Antibody replacements against 5-hydroxyisourate hydrolase

The target is 5-hydroxyisourate hydrolase: MGRLTTHVLDTAAGTPGKGMSVTLHKIVDNRRETLKTVVTNHDGRCDQPLLEGADFAVGVYELEFAAGDYFRAQGTQLPEPAFLDVVPLRFGIADVNAHYHVPLLVSPWSYSTYRGS

The starting antibody Fv, numbered sequentially along each chain: VH: QVQLVQSGAEVKKPGSSVKVSCKASGYTFTNVLISWVRQAPGQGLEYLGYILDYSAPANYNEKFKGRVTITADKSTSTAYMELSSLRSEDTAVYYCARSAFKKDKSGGLDVWGQGTMVTVSS VL: DVVMTQSPLSLPVTLGQPASISCRSSQSLQISKGGAFLNWFQQRPGQSPRRLIYKLSNLDSGVPDRFSGSGSGTDFTLKISRVEAEDVGVYYCMQTLTLIYTFGQGTKLEIK

The predicted pose of the binder on its target:
């Protein structure tokens, strides 16, 4: 059964990205339709899959990670405006039977993502 | 507890490639970066790049992009670093190092392998 | 790139005396309330590097309390209060602010 998950790792602090706000959108006719906003737990993960069951469908989606707010809350000195403030990751789901894991490795000046499973 | 064990020393000719392995023992947990760092004789440490959880695409120091390839086999808890088009200045000890991201302890190259000497000579 | 610059590059010290190693970054590594994205490593002759200190001032398990880290902004210091024979080696600072970490050039500590 397919599902969408994420995981935030803070490479600057060397810890899970606990307490980061993550907003999920579905892209419909080039517009963002906001589905939910969640906050990462102590392991930098979401307590529930972002999409599962009947809600896990073929389509284009976007995750927005509130990295600037996260680093400010951790006490990191950031410029104004921050280089990375909201990090958007737009991706497609093509296989409803697959697990889509879309993690974020993040520091104040760079990030990385990939599709895991 | 956790150890990183690297493959043995290699002597290579210029223009060839080398592939160094780094096997984790003592059980590998999730949320682990395996990084590669090199040290030319008498020189400092130089960060090459990393791979997350033995399965993600690797990320590279720009200086080495195009010549270095970092891969992994999650089933054997083994990471690999391959350096192509070898030159004499690539003679160095190559280290793998781990960053484990735990809520109660900061990662950041907290465990190191023993190093692999790669000698490039004609 | 965040450039890390160490001084001195060579540090001869008499046994029992203090030692101080400076590290400067090209960008602020500051965390409010006194932390920083800076780690220190020791490499004894013929050995792999070993992490001593993470996030400015936190000693790793098994590291003697004669080692301490301090600093703020772009200026950081590793201190050894009383140098012992086993402290011989090369010391590196490393920033963790960016995904690709960078090291200082190293400071070679020797007993004179």
């Amino acid at each position: 059964m397919g599902r969408l998950t994420t995981h935030v790792l803070d490479t600057a602090a060397g810890t899970p990205g606990k307490g980061m706000s993550v907003t999920l959108h579905k892209i419909v006719d080039n517009r963002r339709e906001t589905l939910k906003t969640v906050v990462t737990n102590h392991d930098g993960r979401c307590d529930q899959p972002l999409l599962e069951g009947a809600d896990f469908a073929v389509g284009v989606y976007e995750l927005e990670f509130a990295a600037g707010d996260y680093f400010r809350a951790q006490g990191t000195q950031l410029p104004e405006p921050a280089f990375l403030d909201v990090v958007p990751l737009r991706f497609g789901i093509a296989d409803v039977n697959a697990h889509y894991h879309v993690p974020l490795l993040v520091s104040p000046w760079s990030y990385s993502t990939y599709r895991g499973s | 507890q956790v150890q990183l064990v690297q493959s043995g020393a290699e002597v290579k000719k210029p223009g060839s490639s080398v592939k160094v392995s780094c096997k984790a023992s003592g059980y590998t947990f999730t949320n682990v970066l395996i990084s590669w760092v090199r040290q030319a004789p008498g020189q400092g440490l130089e960060y090459l790049g990393y791979i997350l959880d033995y399965s993600a695409p690797a990320n590279y120091n720009e200086k080495f992009k195009g010549r270095v390839t970092i891969t992994a086999d999650k089933s054997t808890s083994t990471a690999y670093m391959e350096l192509s088009s070898l030159r004499s200045e690539d003679t160095a000890v190559y280290y793998c190092a781990r960053s484990a991201f735990k809520k109660d302890k900061s990662g950041g190259l907290d465990v190191w392998g023993q190093g692999t000497m790669v000698t490039v000579s004609s | 790139d965040v450039v890390m610059t160490q001084s001195p590059l060579s540090l001869p010290v008499t046994l029992g005396q203090p030692a101080s190693i400076s590290c400067r970054s090209s960008q602020s590594l500051q965390i409010s309330k006194g932390g920083a994205f800076l780690n220190w490593f020791q490499q004894r002759p013929g050995q792999s590097p070993r992490r001593l200190i993470y996030k400015l001032s936190n000693l790793d398990s098994g590291v003697p309390d004669r080692f301490s880290g301090s600093g703020s902004g772009t200026d950081f210091t590793l201190k050894i209060s009383r140098v012992e024979a086993e402290d011989v080696g090369v010391y590196y600072c490393m920033q963790t602010l960016t995904l690709i970490y960078t090291f200082g050039q190293g400071t070679k500590l020797e007993i004179k």

All structures here are computed, and the binding outcomes drawn from them are predictions, not measurements.

Round 1 changes VH Gly108 to Pro and VL Ile31 to Val. The glycine has no steady target contact, while the isoleucine rests against target Gly75. Would you call the result a stronger or weaker binder?

Prediction: Stronger, and this becomes the working design. Valine keeps the Gly75 contact and proline grazes target Ala13, while several other contacts shift. Proline may stiffen CDR-H3, but neither replacement can be credited alone.

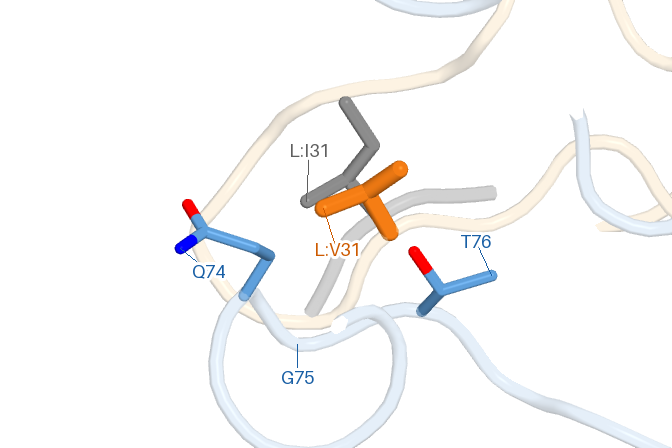
VL Ile31 to Val near target Gly75, with the old side chain gray, the new one orange and target residues blue. Throughout, dashed lines are the polar contacts of just the one model drawn; the text counts only contacts that most of the models share.

Round 2 changes VL Gln30 to Asn and VL Val31 to Ser. The glutamine lies against target Gln77, their backbones hydrogen bonded, and the valine meets target Gly75. Does this compromise binding?

Prediction: Yes, binding is compromised, so the working design stays. Asparagine hydrogen bonds to Gln77 but loses the backbone pairing and packing, and serine only brushes the target. CDR-L1 probably fits less snugly.

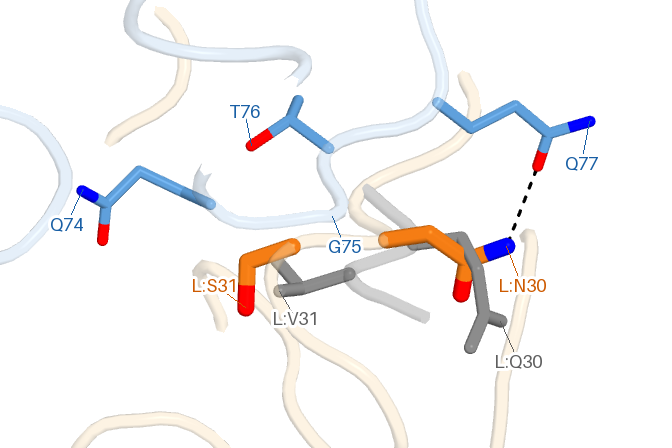
VL Gln30 to Asn and VL Val31 to Ser beside target Gly75, Thr76 and Gln77.

Round 3 changes VL Ser32 to Asn. The serine sits against target Gly75 and hydrogen bonds to its backbone. May I ask whether this reduces the binder's hold?

Prediction: No, the hold is about the same, and serine stays. Asparagine preserves those contacts and adds a hydrogen bond to target Gln77, which may merely replace bonding to water.

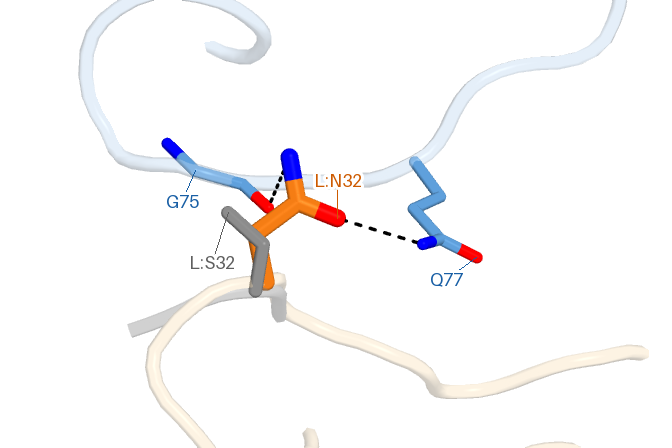
VL Ser32 to Asn with target Gly75 and Gln77.

Round 4 changes VH Asn31 to Asp and VH Asp104 to Lys. The asparagine hydrogen bonds to target Arg45, while VH Asp104 has no lasting target contact. What does this do to affinity?

Prediction: It leaves affinity about where it was, and neither replacement is kept. VH Asp31 forms a salt bridge with Arg45 and leans on target His7, while the lysine stays free. The cost of stripping water from the paired charges may offset their attraction.

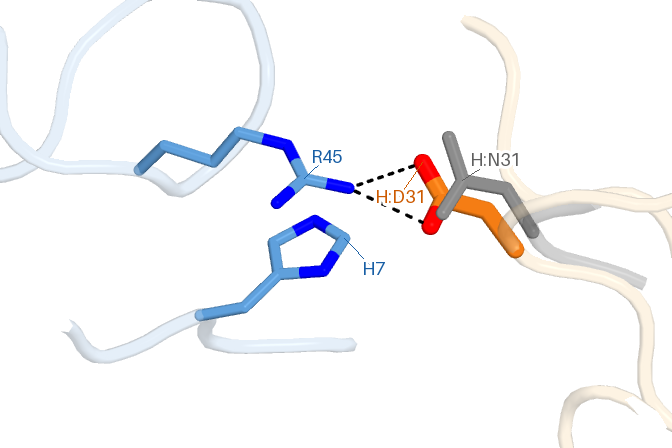
VH Asn31 to Asp with target His7 and Arg45.

Round 5 changes VH Leu33 to Ile, VH Ser106 to Glu, VL Thr98 to Ser and VL Leu99 to Thr. The first three only skim the target, whereas VL Leu99 nestles among target Thr11, Leu105 through Ser107 and Ser110 through Ser112. Would you expect a stronger or weaker binder?

Prediction: Weaker, and the set is dropped. Isoleucine gains contact with target Leu105 and glutamate with target Thr15. VL Thr99 adds a hydrogen bond to Ser110 but packs against only Thr11 and Ser110. Losing leucine's broad nonpolar contact plausibly outweighs the gains.

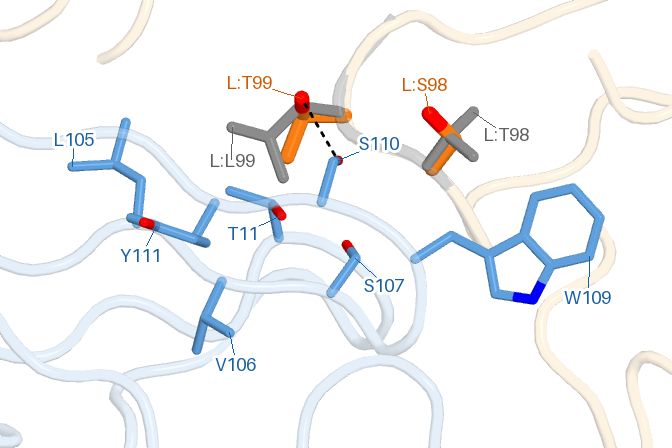
VL Leu99 to Thr and VL Thr98 to Ser near target Thr11, Leu105, Trp109 and Ser110.

Round 6 changes VL Lys33 to Ile. The lysine lightly touches target Ala73 and Gln74. Is binding compromised?

Prediction: No, binding is intact but no better, so lysine stays. Isoleucine makes no steady target contact, suggesting that this position contributes little.

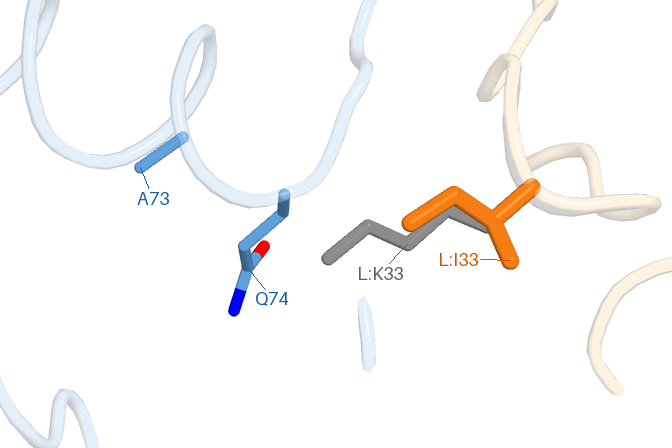
VL Lys33 to Ile near target Ala73 and Gln74.

Round 7 changes VH Asn31 to Leu, replacing the hydrogen bond partner of target Arg45. Does this loosen the hold on the target?

Prediction: No, the hold is essentially unaffected, and the working design stands. Leucine gives up the bond and settles against target His7 and Leu9, apparently an even trade.

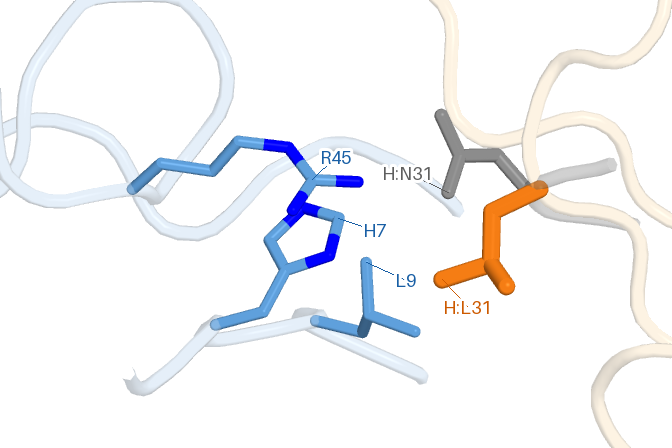
VH Asn31 to Leu with target His7, Leu9 and Arg45.

Round 8 changes VH Asn31 to Asp, VH Tyr54 to Phe, VH Ala100 to Asp and VL Phe37 to Tyr. Beforehand, VH Asn31 bonds to target Arg45, VH Tyr54 has no steady contact, VH Ala100 grazes target Gly14, and VL Phe37 lies against target Ala12, Ala13, Thr76 and Pro108. What happens to affinity?

Prediction: It rises, and all four replacements enter the working design. VL Tyr37 keeps most of the ring's packing and adds a hydrogen bond to Thr76. VH Asp31 again pairs with Arg45 and meets target His7, while the other two gain no contacts. Since VH Asp31 brought no evident gain in round 4, the tyrosine hydroxyl is a plausible contributor, though it is not tested alone.

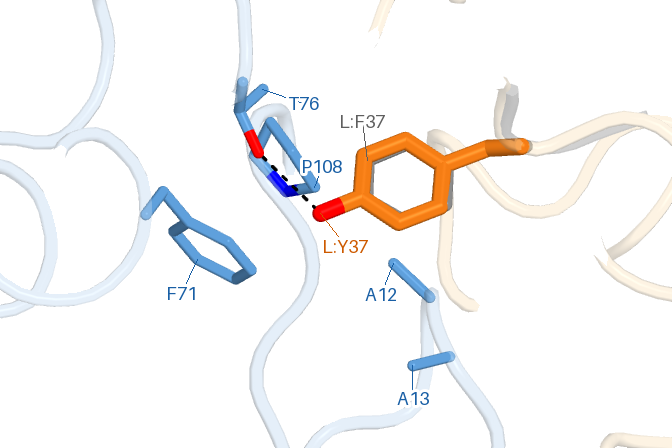
VL Phe37 to Tyr among target Ala12, Ala13, Thr76 and Pro108.

Round 9 changes VH Asp31 to Arg. The aspartate touches target His7 and forms a salt bridge with target Arg45. Would you call the result stronger or weaker?

Prediction: Weaker, so aspartate stays. Arginine keeps the His7 contact and bridges to target Asp43, but brings positive charge close to Arg45. Repulsion is the likely problem, as neutral and acidic residues are tolerated here.

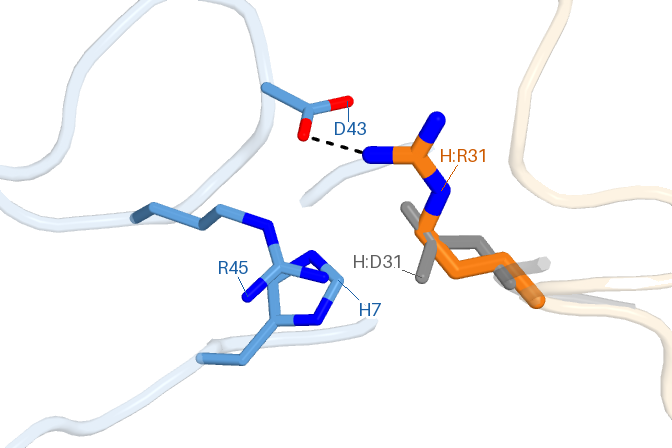
VH Asp31 to Arg with target His7, Asp43 and Arg45.

Round 10 changes VH Tyr50 to His, VH Leu52 to Tyr, VH Lys102 to Ile and VL Gln30 to Ser. VH Tyr50 and Leu52 both contact target Leu105, and the leucine also reaches target Leu9 and Tyr114. The lysine skims target Pro16, and the glutamine pairs with target Gln77. Does this compromise binding?

Prediction: Yes, and none is kept. Histidine has no steady target contact, whereas the other three preserve theirs and VH Tyr52 adds a hydrogen bond to target His7. Poorer coverage of hydrophobic Leu105 may be responsible, though the effects cannot be separated.

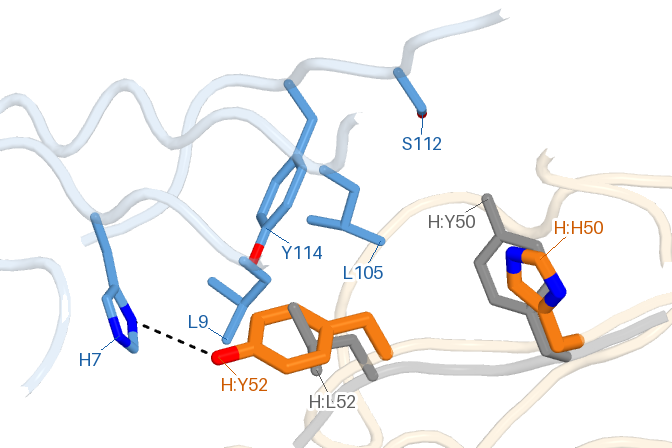
VH Leu52 to Tyr and VH Tyr50 to His near target His7, Leu9, Leu105 and Tyr114.

Round 11 changes VH Ser99 to Thr in CDR-H3, where the serine makes no steady target contact. Does this reduce how well the binder holds on?

Prediction: No, the hold becomes firmer, and threonine joins the working design. It presses against target Gly14, and elsewhere VL Ser32 gains a hydrogen bond to the backbone of target Gly75. The added methyl probably fills space beside Gly14, which has no side chain to block a close approach.

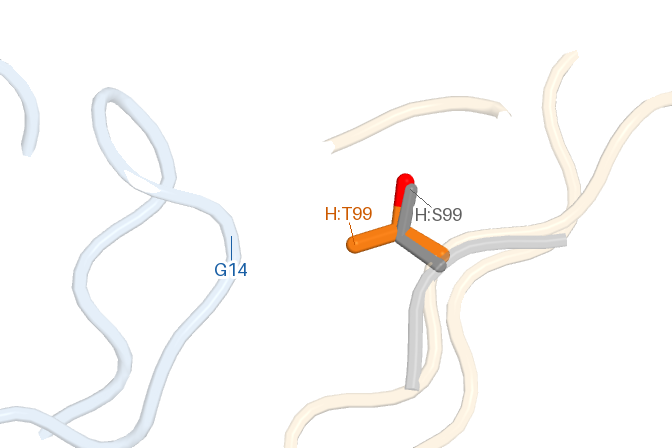
VH Ser99 to Thr beside target Gly14.

Round 12 changes VH Asp31 to Asn, VH Leu52 to Arg, VH Thr99 to Phe and VL Tyr37 to Ala. On the target, the aspartate engages His7 and Arg45; the leucine Leu9, Leu105 and Tyr114; the threonine Gly14; and the tyrosine Ala12, Thr76 and Pro108. What does this do to affinity?

Prediction: It reduces affinity greatly, and the set is discarded. The binder cannot be placed reliably, so its new contacts are unknown. Charge on a hydrophobic patch, crowding at Gly14 and the missing tyrosine ring are all possible causes.

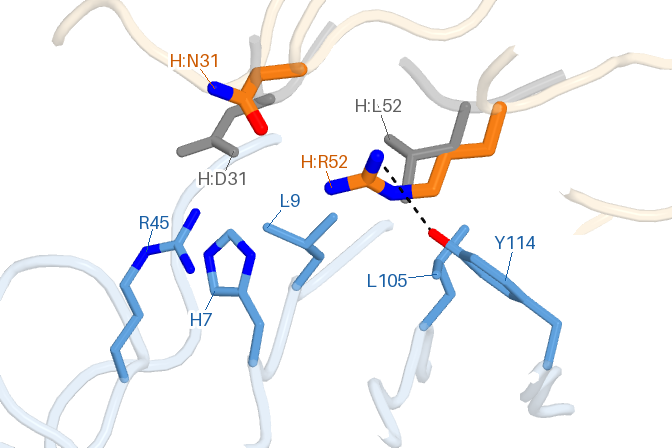
VH Leu52 to Arg and VH Asp31 to Asn with target Leu9, Arg45, Leu105 and Tyr114.

Round 13 tries VL Ser32 to Asn on the present working design, where serine still touches and hydrogen bonds to target Gly75. Is the result stronger or weaker?

Prediction: Neither; it is comparable to before, and serine stays. Asparagine again keeps the Gly75 contacts and bonds to target Gln77, suggesting that this extra bond is worth little.

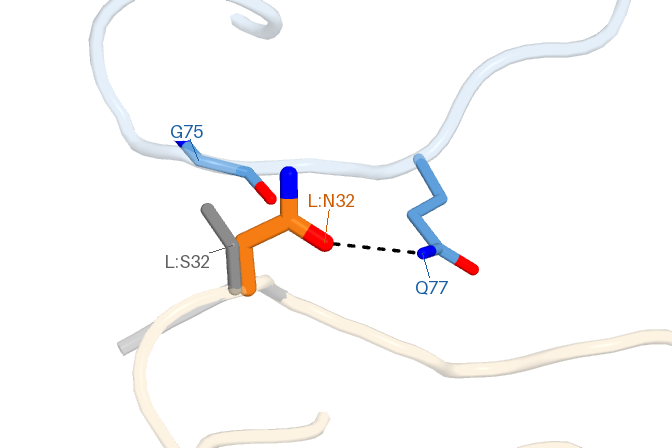
VL Ser32 to Asn beside target Gly75 and Gln77.

Round 14 changes VH Lys103 to Ser, VL Tyr37 to Leu, VL Leu97 to Ser and VL Leu99 to Val. The lysine has no steady contact, and the tyrosine meets target Ala12, Thr76 and Pro108. VL Leu97 covers target Pro108 and Trp109, and VL Leu99 contacts target Thr11 and the strands flanking that turn. Is binding compromised?

Prediction: Yes, so the working design stays. VH Ser103 only brushes the target. VL Leu37 loses Thr76, VL Ser97 keeps just its backbone bond to Trp109, and VL Val99 reaches only target Val106, Ser110 and Tyr111. Together, the smaller VL side chains probably give up too much packing.

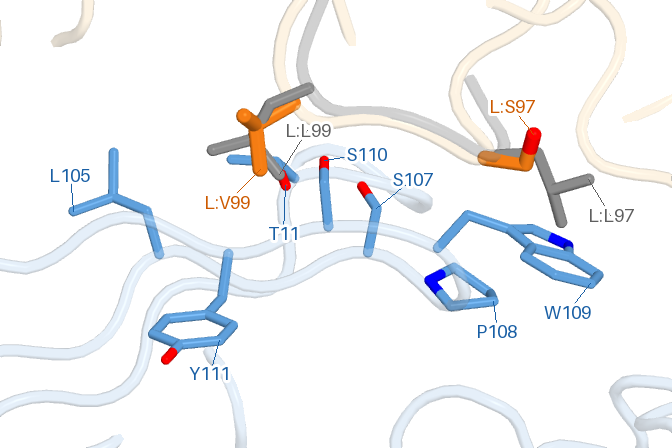
VL Leu99 to Val and VL Leu97 to Ser near target Pro108, Trp109, Ser110 and Tyr111.

Round 15 changes VH Ser106 to Pro and VL Ser28 to Asp. The VH serine grazes target Gly14, and the VL serine hydrogen bonds to target Gln77. Does this reduce the hold?

Prediction: No, the hold is much the same, and neither is kept. Proline skims target Ala13 through Thr15, and aspartate loses the Gln77 bond. VH Gly107 gains a backbone bond to Gly14 as VH Thr99 loses contact there, so the changes may cancel.

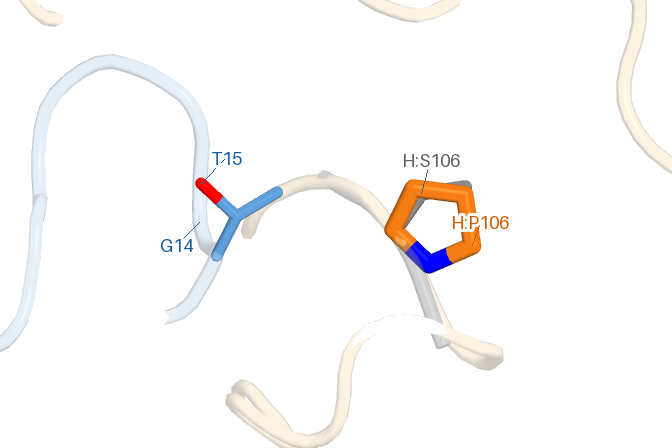
VH Ser106 to Pro near target Gly14 and Thr15.

The best design carries VH Asn31 to Asp, Tyr54 to Phe, Ser99 to Thr, Ala100 to Asp and Gly108 to Pro, with VL Ile31 to Val and Phe37 to Tyr. Its interface is modelled confidently, and it is predicted to bind far better than the start: VH: QVQLVQSGAEVKKPGSSVKVSCKASGYTFTDVLISWVRQAPGQGLEYLGYILDFSAPANYNEKFKGRVTITADKSTSTAYMELSSLRSEDTAVYYCARTDFKKDKSGPLDVWGQGTMVTVSS VL: DVVMTQSPLSLPVTLGQPASISCRSSQSLQVSKGGAYLNWFQQRPGQSPRRLIYKLSNLDSGVPDRFSGSGSGTDFTLKISRVEAEDVGVYYCMQTLTLIYTFGQGTKLEIK

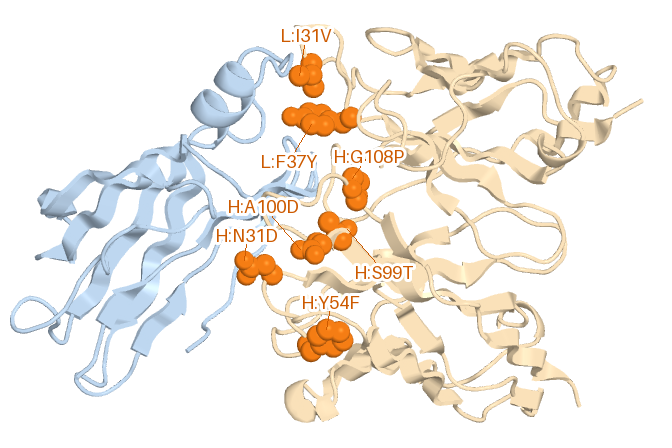
The final complex, with the target pale blue, the binder pale orange and side chains that differ from the start as orange spheres.

For this target, the predictions favor broad nonpolar contact: VH Tyr50, Leu52 and Phe101 across the target patch around Leu9 and Leu105, and full-sized leucines at VL 97 and 99 against the target's Pro108 turn and flanking strands. They also favor compact branched side chains facing glycines, namely VH Thr99 at target Gly14 and VL Val31 at target Gly75, along with a hydrogen-bonding aromatic at VL 37 and CDR-L1 backbone pairing with target Gly75 and Gln77. Only the threonine's predicted benefit is isolated; the rest is inferred from modelled contacts and grouped replacements.

The predictions argue against positive charge at VH 31 beside target Arg45, and against making the main packing residues smaller and more polar. An extra hydrogen bond is not expected to be enough by itself, especially when packing is lost along the way.